# Side chain by side chain: a minibinder for serine acetyltransferase

The target was serine acetyltransferase from Bacillota.

Target sequence: MIPYQADIGEGTIIGYQGIGVVIHKRCVIGRNCHIAQNVTMGGTSDLYEVPILGDNVSVGAGANIIGAVHVGNNVKIGAGAVVIRDIPNNCIAVGVPARIIKKE

Starting minibinder: SLSKKEEEKKGLELLENAAKKIKKMLKKVAKKEGGFSADEIFKIIFNRMKNILRANGLEQLKQYVAIMEKALEAELSQ

Predicted starting complex, target first:
Amino acid sequence: MIPYQADIGEGTIIGYQGIGVVIHKRCVIGRNCHIAQNVTMGGTSDLYEVPILGDNVSVGAGANIIGAVHVGNNVKIGAGAVVIRDIPNNCIAVGVPARIIKKE
Amino acid sequence: SLSKKEEEKKGLELLENAAKKIKKMLKKVAKKEGGFSADEIFKIIFNRMKNILRANGLEQLKQYVAIMEKALEAELSQ
Repeated sequence: MIPYQADIGEGTIIGYQGIGVVIHKRCVIGRNCHIAQNVTMGGTSDLYEVPILGDNVSVGAGANIIGAVHVGNNVKIGAGAVVIRDIPNNCIAVGVPARIIKKE
Repeated sequence: SLSKKEEEKKGLELLENAAKKIKKMLKKVAKKEGGFSADEIFKIIFNRMKNILRANGLEQLKQYVAIMEKALEAELSQ
């Protein structure tokens, strides 16, 4: 479910026609991102803020980006990762909860 | 009718069984690494599993569960 209100940048691809993808209406996704299947970008109960992704972000299948989280530019998020903290530019983050394993 | 009831039963069984396994794996990861609440992360994952089953059905839940278990297994193997 991808609401029309979400701000999704030019060139961003949501794979498999968005199967299993849930994106909150207030989310922002930058340009030239790739969102795989079963990805969730959502808020937490009673929090107004929702995830914001920069440009050139790759989000692996089944990843969860939850809460007031800012993901920088040129970030790769591993499959099944649970992102609950900000990720700086030019990083690779994986795991449950997600951790930074490489700076590019 | 009966096929729908069987699929709903299978979906609920998968949800319950996967939740138990994932919660157990999360507790092990939390003991190993620390710095986060296994219960908080479990709530995120479990809520997602429930919503996937409700909105997308059994096969999509199977896919999500496989992904999450693989990610958690990778954490435990380090």

All structures and binding effects described here were predicted by computation, and none is an experimental finding.

## Helices 2 and 3 against the target's loops

The first trial made the change R48→Q in helix 2 of the binder, and predicted binding stayed about the same. The arginine had hydrogen-bonded to the target's G20 backbone and to T40, which it also rested against. Glutamine kept the T40 contacts and let go of G20, suggesting that the longer reach added little. The starting design remained the template, the best design so far and the basis for the next change.

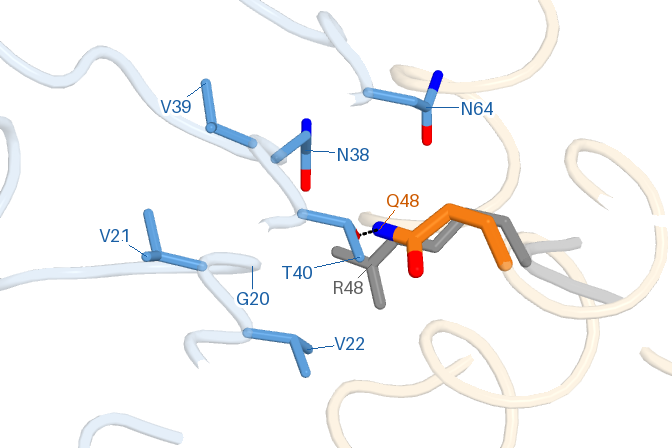
R48→Q near target G20 and T40, with the old side chain in gray, the new one in orange and target residues in blue. Only one of the repeated predictions is pictured each time, with dashes for its possible hydrogen bonds; the text goes by what most predictions agree on, which may be fewer bonds.

With Y64→L, in helix 3, the binder was predicted to bind more weakly. Tyrosine had lain against the target's G62 and hydrogen-bonded to the target's N64, whereas leucine only grazed N38 and G62. In this template, the lost bond to N64 may have been the main cost. The change was dropped.

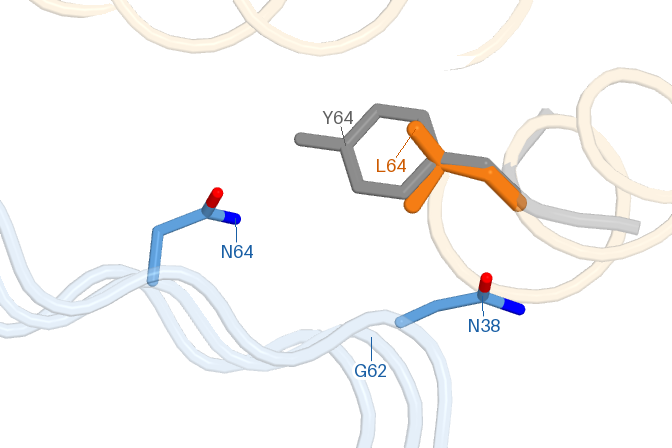
Y64→L beside target N38, G62 and N64.

Further along helix 3, A71→Q was predicted to bind worse, and alanine stayed. Both side chains sat against the target's G80, so the contacts did not explain the difference. Glycine lets a helix approach closely, and there may have been little room for anything longer than alanine.

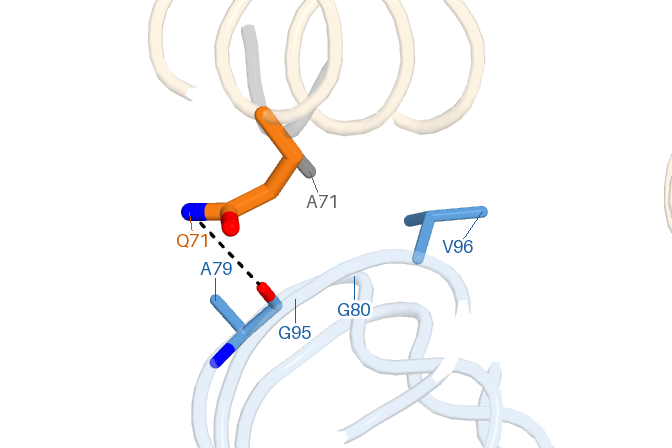
A71→Q with target A79, G80, G95 and V96.

The fourth trial, Y64→N, gave a design predicted to bind more weakly than the template. Although polar, the new asparagine made no hydrogen bond to the target's N64 and hardly reached N38 or G62, probably because it was too short. Elsewhere, binder I52 gained contact with target N38, while binder I44 and I67 lost their contacts with V82 and G62, respectively. The template kept its tyrosine.

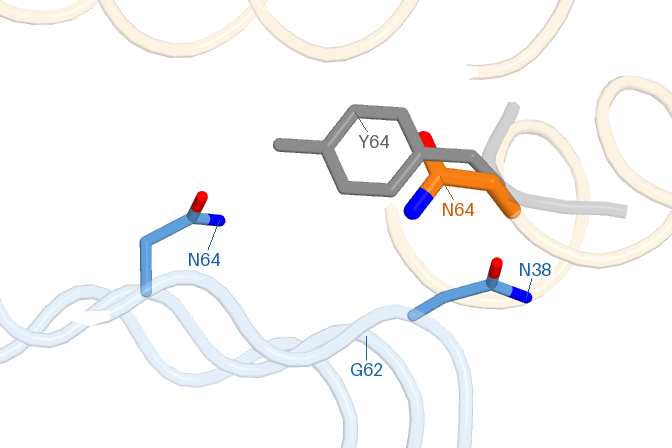
Binder Y64→N facing the target's N38, G62 and N64.

Next came M68→K in helix 3, which was predicted to bind more tightly. Methionine had simply leaned on the target's G80. Lysine preserved that contact and added hydrogen bonds to the target's N64 and to the backbone of G62 and G80. Backbone carbonyls in loops can accept hydrogen bonds, and lysine's ammonium group plausibly supplied the donor that methionine lacked. Binder I44 also gained contact with target N64, though I67 lost its contact with G62 and E75 its bond to the V96 backbone. This design became the template.

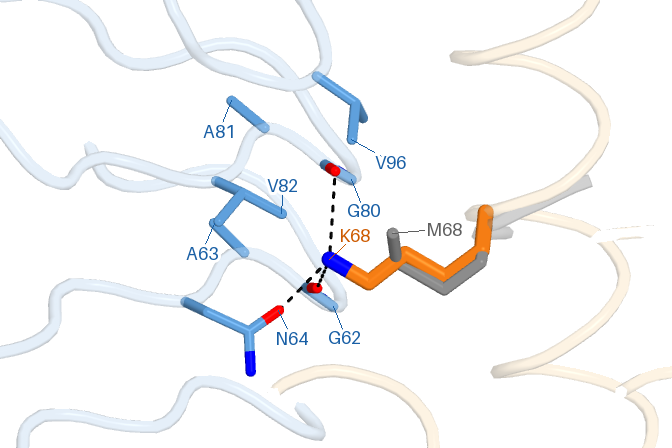
M68→K among target G62, N64, G80 and V82.

At the same position, K68→R was predicted to bind far worse and was discarded. The design could not be placed reliably on the target, leaving no new contacts to compare. Arginine retained the positive charge, so charge alone seemed insufficient. Its broad, flat end may not have fitted where lysine's compact tip had met the target's G62, N64 and G80.

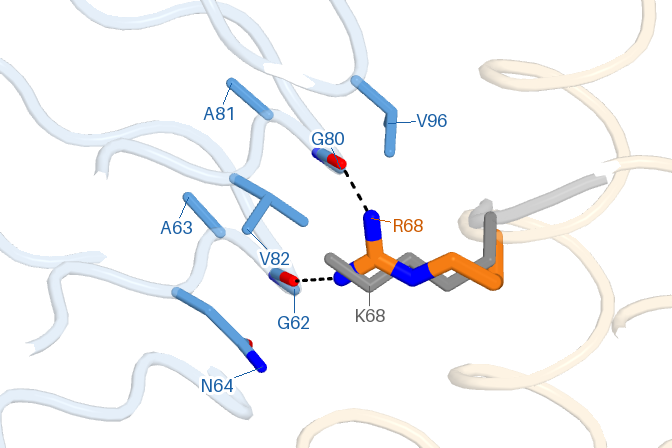
K68→R with target G62, N64 and G80.

## Around the rim and beside target G80

G35→D, in the binder loop between helices 1 and 2, left predicted binding essentially unchanged. Glycine and aspartate both made a backbone hydrogen bond to the target's R85. An acid near an arginine might have formed a salt bridge, but none appeared, and the template kept glycine.

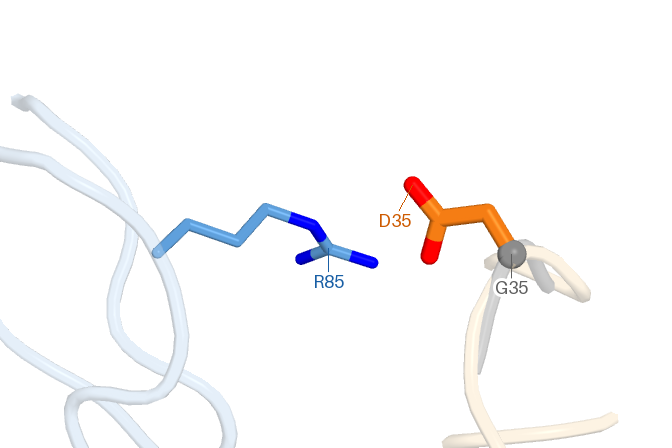
G35→D next to target R85.

The eighth trial, I52→T in helix 2, was predicted to bind about as well as the template and was not adopted. Isoleucine had only brushed the target's N38, and threonine had no consistent partner. Nearby, binder R48 traded its packing against target V22 and T40 for contact with N38 and bonds to the N38 and V39 backbone, while binder Q60 lost touch with I19. These shifts may have roughly cancelled.

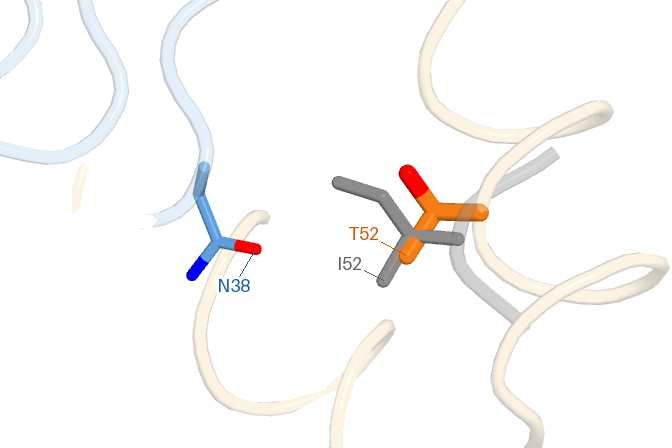
I52→T next to target N38.

Back in helix 3, A71→K was predicted to bind much more weakly. Alanine had rested on the target's G80, but the lysine design yielded no trustworthy bound structure. Taken with the glutamine result, this suggested a space too tight for long side chains. Alanine was retained.

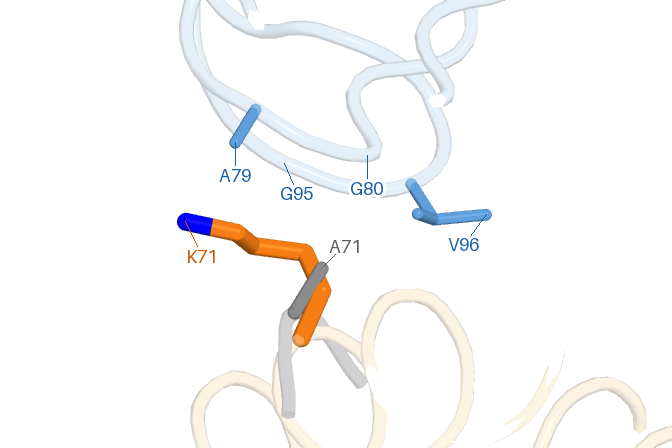
A71→K with target A79, G80, G95 and V96.

In helix 1, E33→Y made no appreciable difference to predicted binding. Glutamate and tyrosine each just skimmed the target's R99, probably too lightly for either a charge pair or ring stacking to matter. The template stayed as it was.

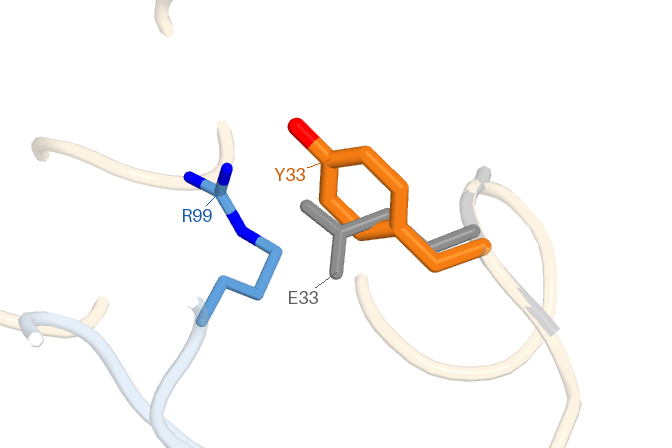
E33→Y near target R99.

## Facing the target strand at N64 and I66

The eleventh trial repeated Y64→L, now on the template carrying K68, and the design was predicted to bind better. Tyrosine had touched the target's N38 and G62 and hydrogen-bonded to its N64. Leucine kept just the G62 contact, while binder Q60 came to rest against N38.

The same change had been unfavorable when position 68 was methionine, and nothing else differed between the two templates. A reasonable inference was that K68 now provided a partner for target N64, making the tyrosine's hydroxyl dispensable and a smaller nonpolar side chain the better fit. L64 joined K68 in the template.

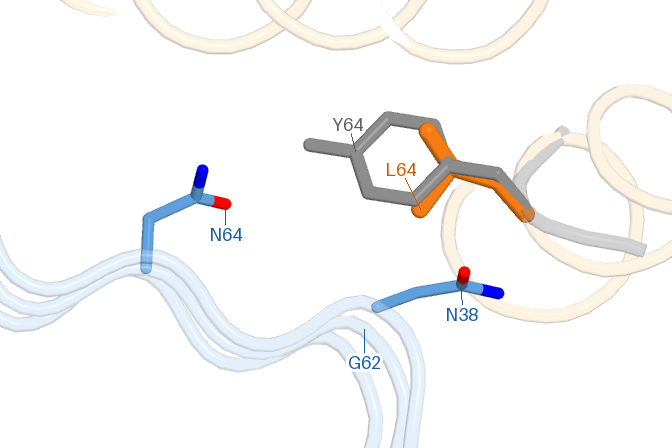
Y64→L with target N38, G62 and N64.

After I44→N, in helix 2, the binder was predicted to bind worse. Isoleucine had covered the target's N64, I66 and V82. Asparagine hydrogen-bonded to N64 and still touched I66, but lost V82. Binder I45 also came away from V82 and E75 from G95, although F36 gained contact with target I84. The new bond apparently could not repay the loss of nonpolar packing on this hydrophobic patch, so isoleucine stayed.

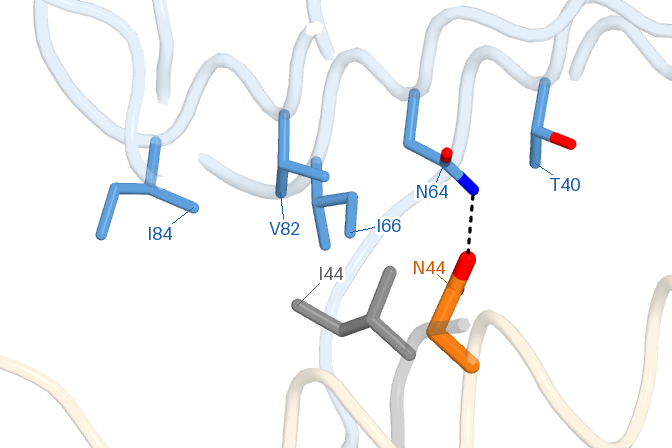
I44→N facing target N64, I66 and V82.

## Helix 3 and the binder's tail

K68→V was predicted to bind far more weakly and was set aside. Valine made no lasting contact with the target, giving up lysine's bonds to G62, N64 and G80, and binder Q60 lost its contact with N38. A short, branched side chain with no donor seemed unable to do any of lysine's work, and valine is also less suited to helices.

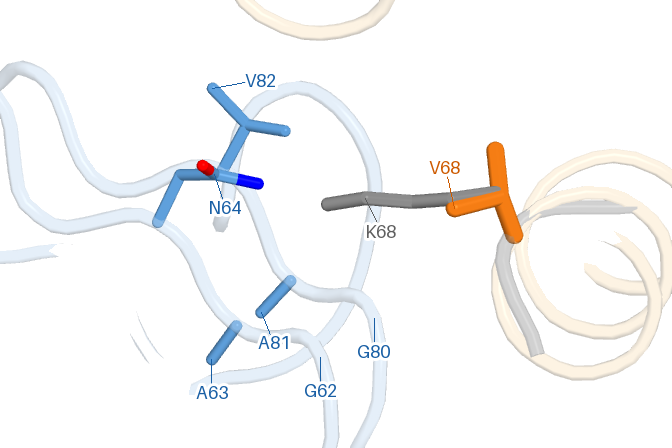
K68→V with target G62, N64 and G80.

At the binder's C-terminus, Q78→M was predicted to bind about equally well. A hydrogen bond to the target's R99 gave way to packing against the same residue. Chain ends are often mobile, which might explain why neither kind of contact had the advantage. The change was not carried forward.

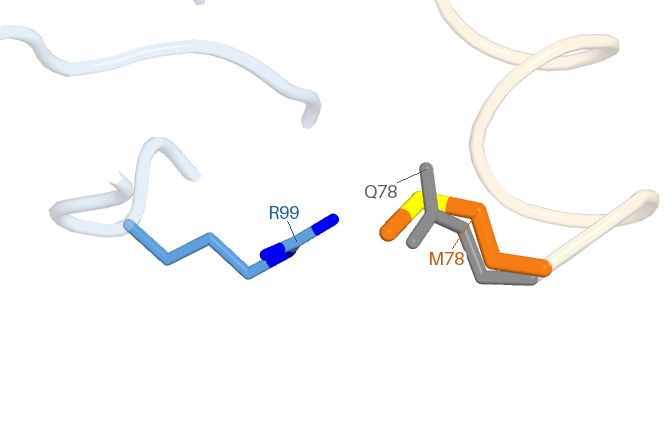
Q78→M beside target R99.

The fifteenth trial introduced K68→N, and the result was predicted to bind much worse. Where lysine had bonded to the target's G62, N64 and G80, asparagine only glanced off the glycines. Binder L64 lost its contact with G62, and I52 shifted from target N38 to G20. Asparagine can donate hydrogen bonds, but it probably lacked the reach, the charge or both. Lysine remained in the template.

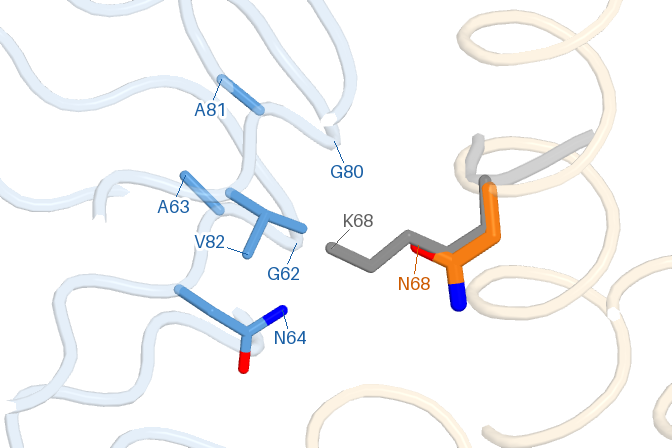
K68→N with target G62, N64 and G80.

## Helix 2 near target N38 and T40

R48→Q was then tried on the template carrying L64 and K68, and it was predicted to bind more tightly. Arginine had hydrogen-bonded to the target's T40 and G20 backbone while lying against V22 and T40. Glutamine took different partners, bonding to the target's N64 and to the backbone of N38 and G62.

In the first trial, glutamine had stayed with T40 and brought no predicted gain. Replacing the bulky tyrosine at binder position 64 may have opened a route for its amide, which can both donate and accept hydrogen bonds. Positions 64 and 68 had both changed in the meantime, however, so neither could be singled out as the cause. Q48 was kept.

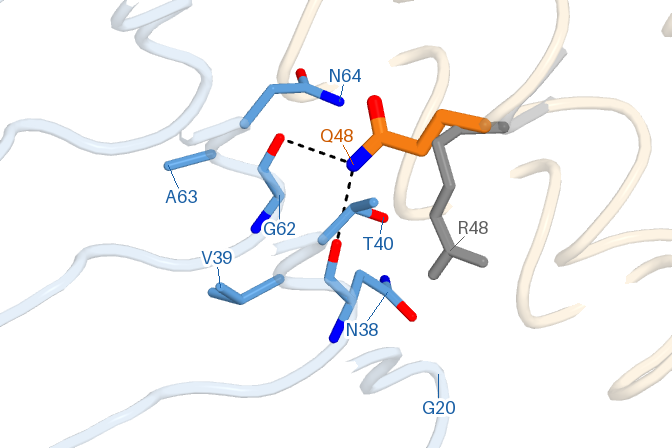
R48→Q among target G20, N38, T40, G62 and N64.

## The whole interface

The best design combined R48→Q, Y64→L and M68→K. It was predicted to bind far better than the starting minibinder, and its interface was modelled with confidence.

Final sequence: SLSKKEEEKKGLELLENAAKKIKKMLKKVAKKEGGFSADEIFKIIFNQMKNILRANGLEQLKQLVAIKEKALEAELSQ

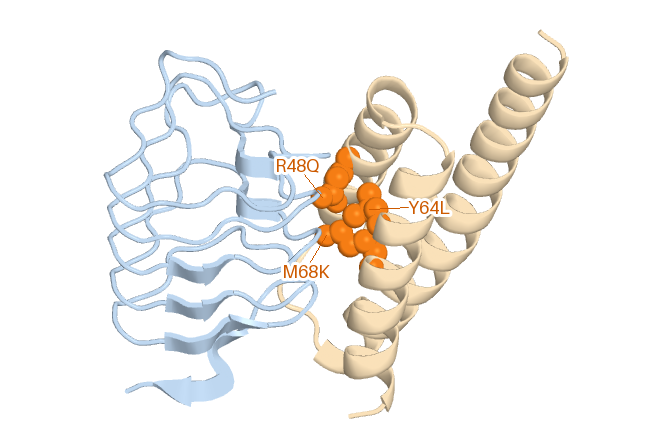
The final complex, with the target in pale blue, the binder in pale orange and side chains that differ from the start as orange spheres.

Above all, the predictions favored side chains that could hydrogen-bond to the target's loop backbone and its N64. Lysine at binder position 68 did this at G62 and G80, and methionine, arginine, valine and asparagine all fell short of it. With that lysine present, leucine was preferred to tyrosine at position 64. With both in place, glutamine at position 48 was preferred to arginine and reached the backbone of N38 and G62. A change that had been neutral or harmful was therefore worth revisiting once its neighbors had changed.

Around this polar center, the modelled interface was largely nonpolar. Binder I41, I44 and I45 covered the target patch formed by I66, V82 and I84, while F36 met P97, I67 met A61 and A79, and L72 met V96. Of these, only position 44 was varied, and it favored isoleucine over asparagine. Binder Q60 bonded to target N38 and E75 formed a salt bridge with R99, though neither was tested. The changes tried at positions 33, 35, 52 and 78 mattered little.

For this target, the predictions favored a binder with lysine at 68, supported by leucine at 64 and glutamine at 48, plus a hydrophobic side chain at 44 and a small one at 71. They argued against replacing the lysine, putting a polar residue at 44, crowding target G80 with a long side chain at 71, or removing the tyrosine at 64 before the lysine was in place.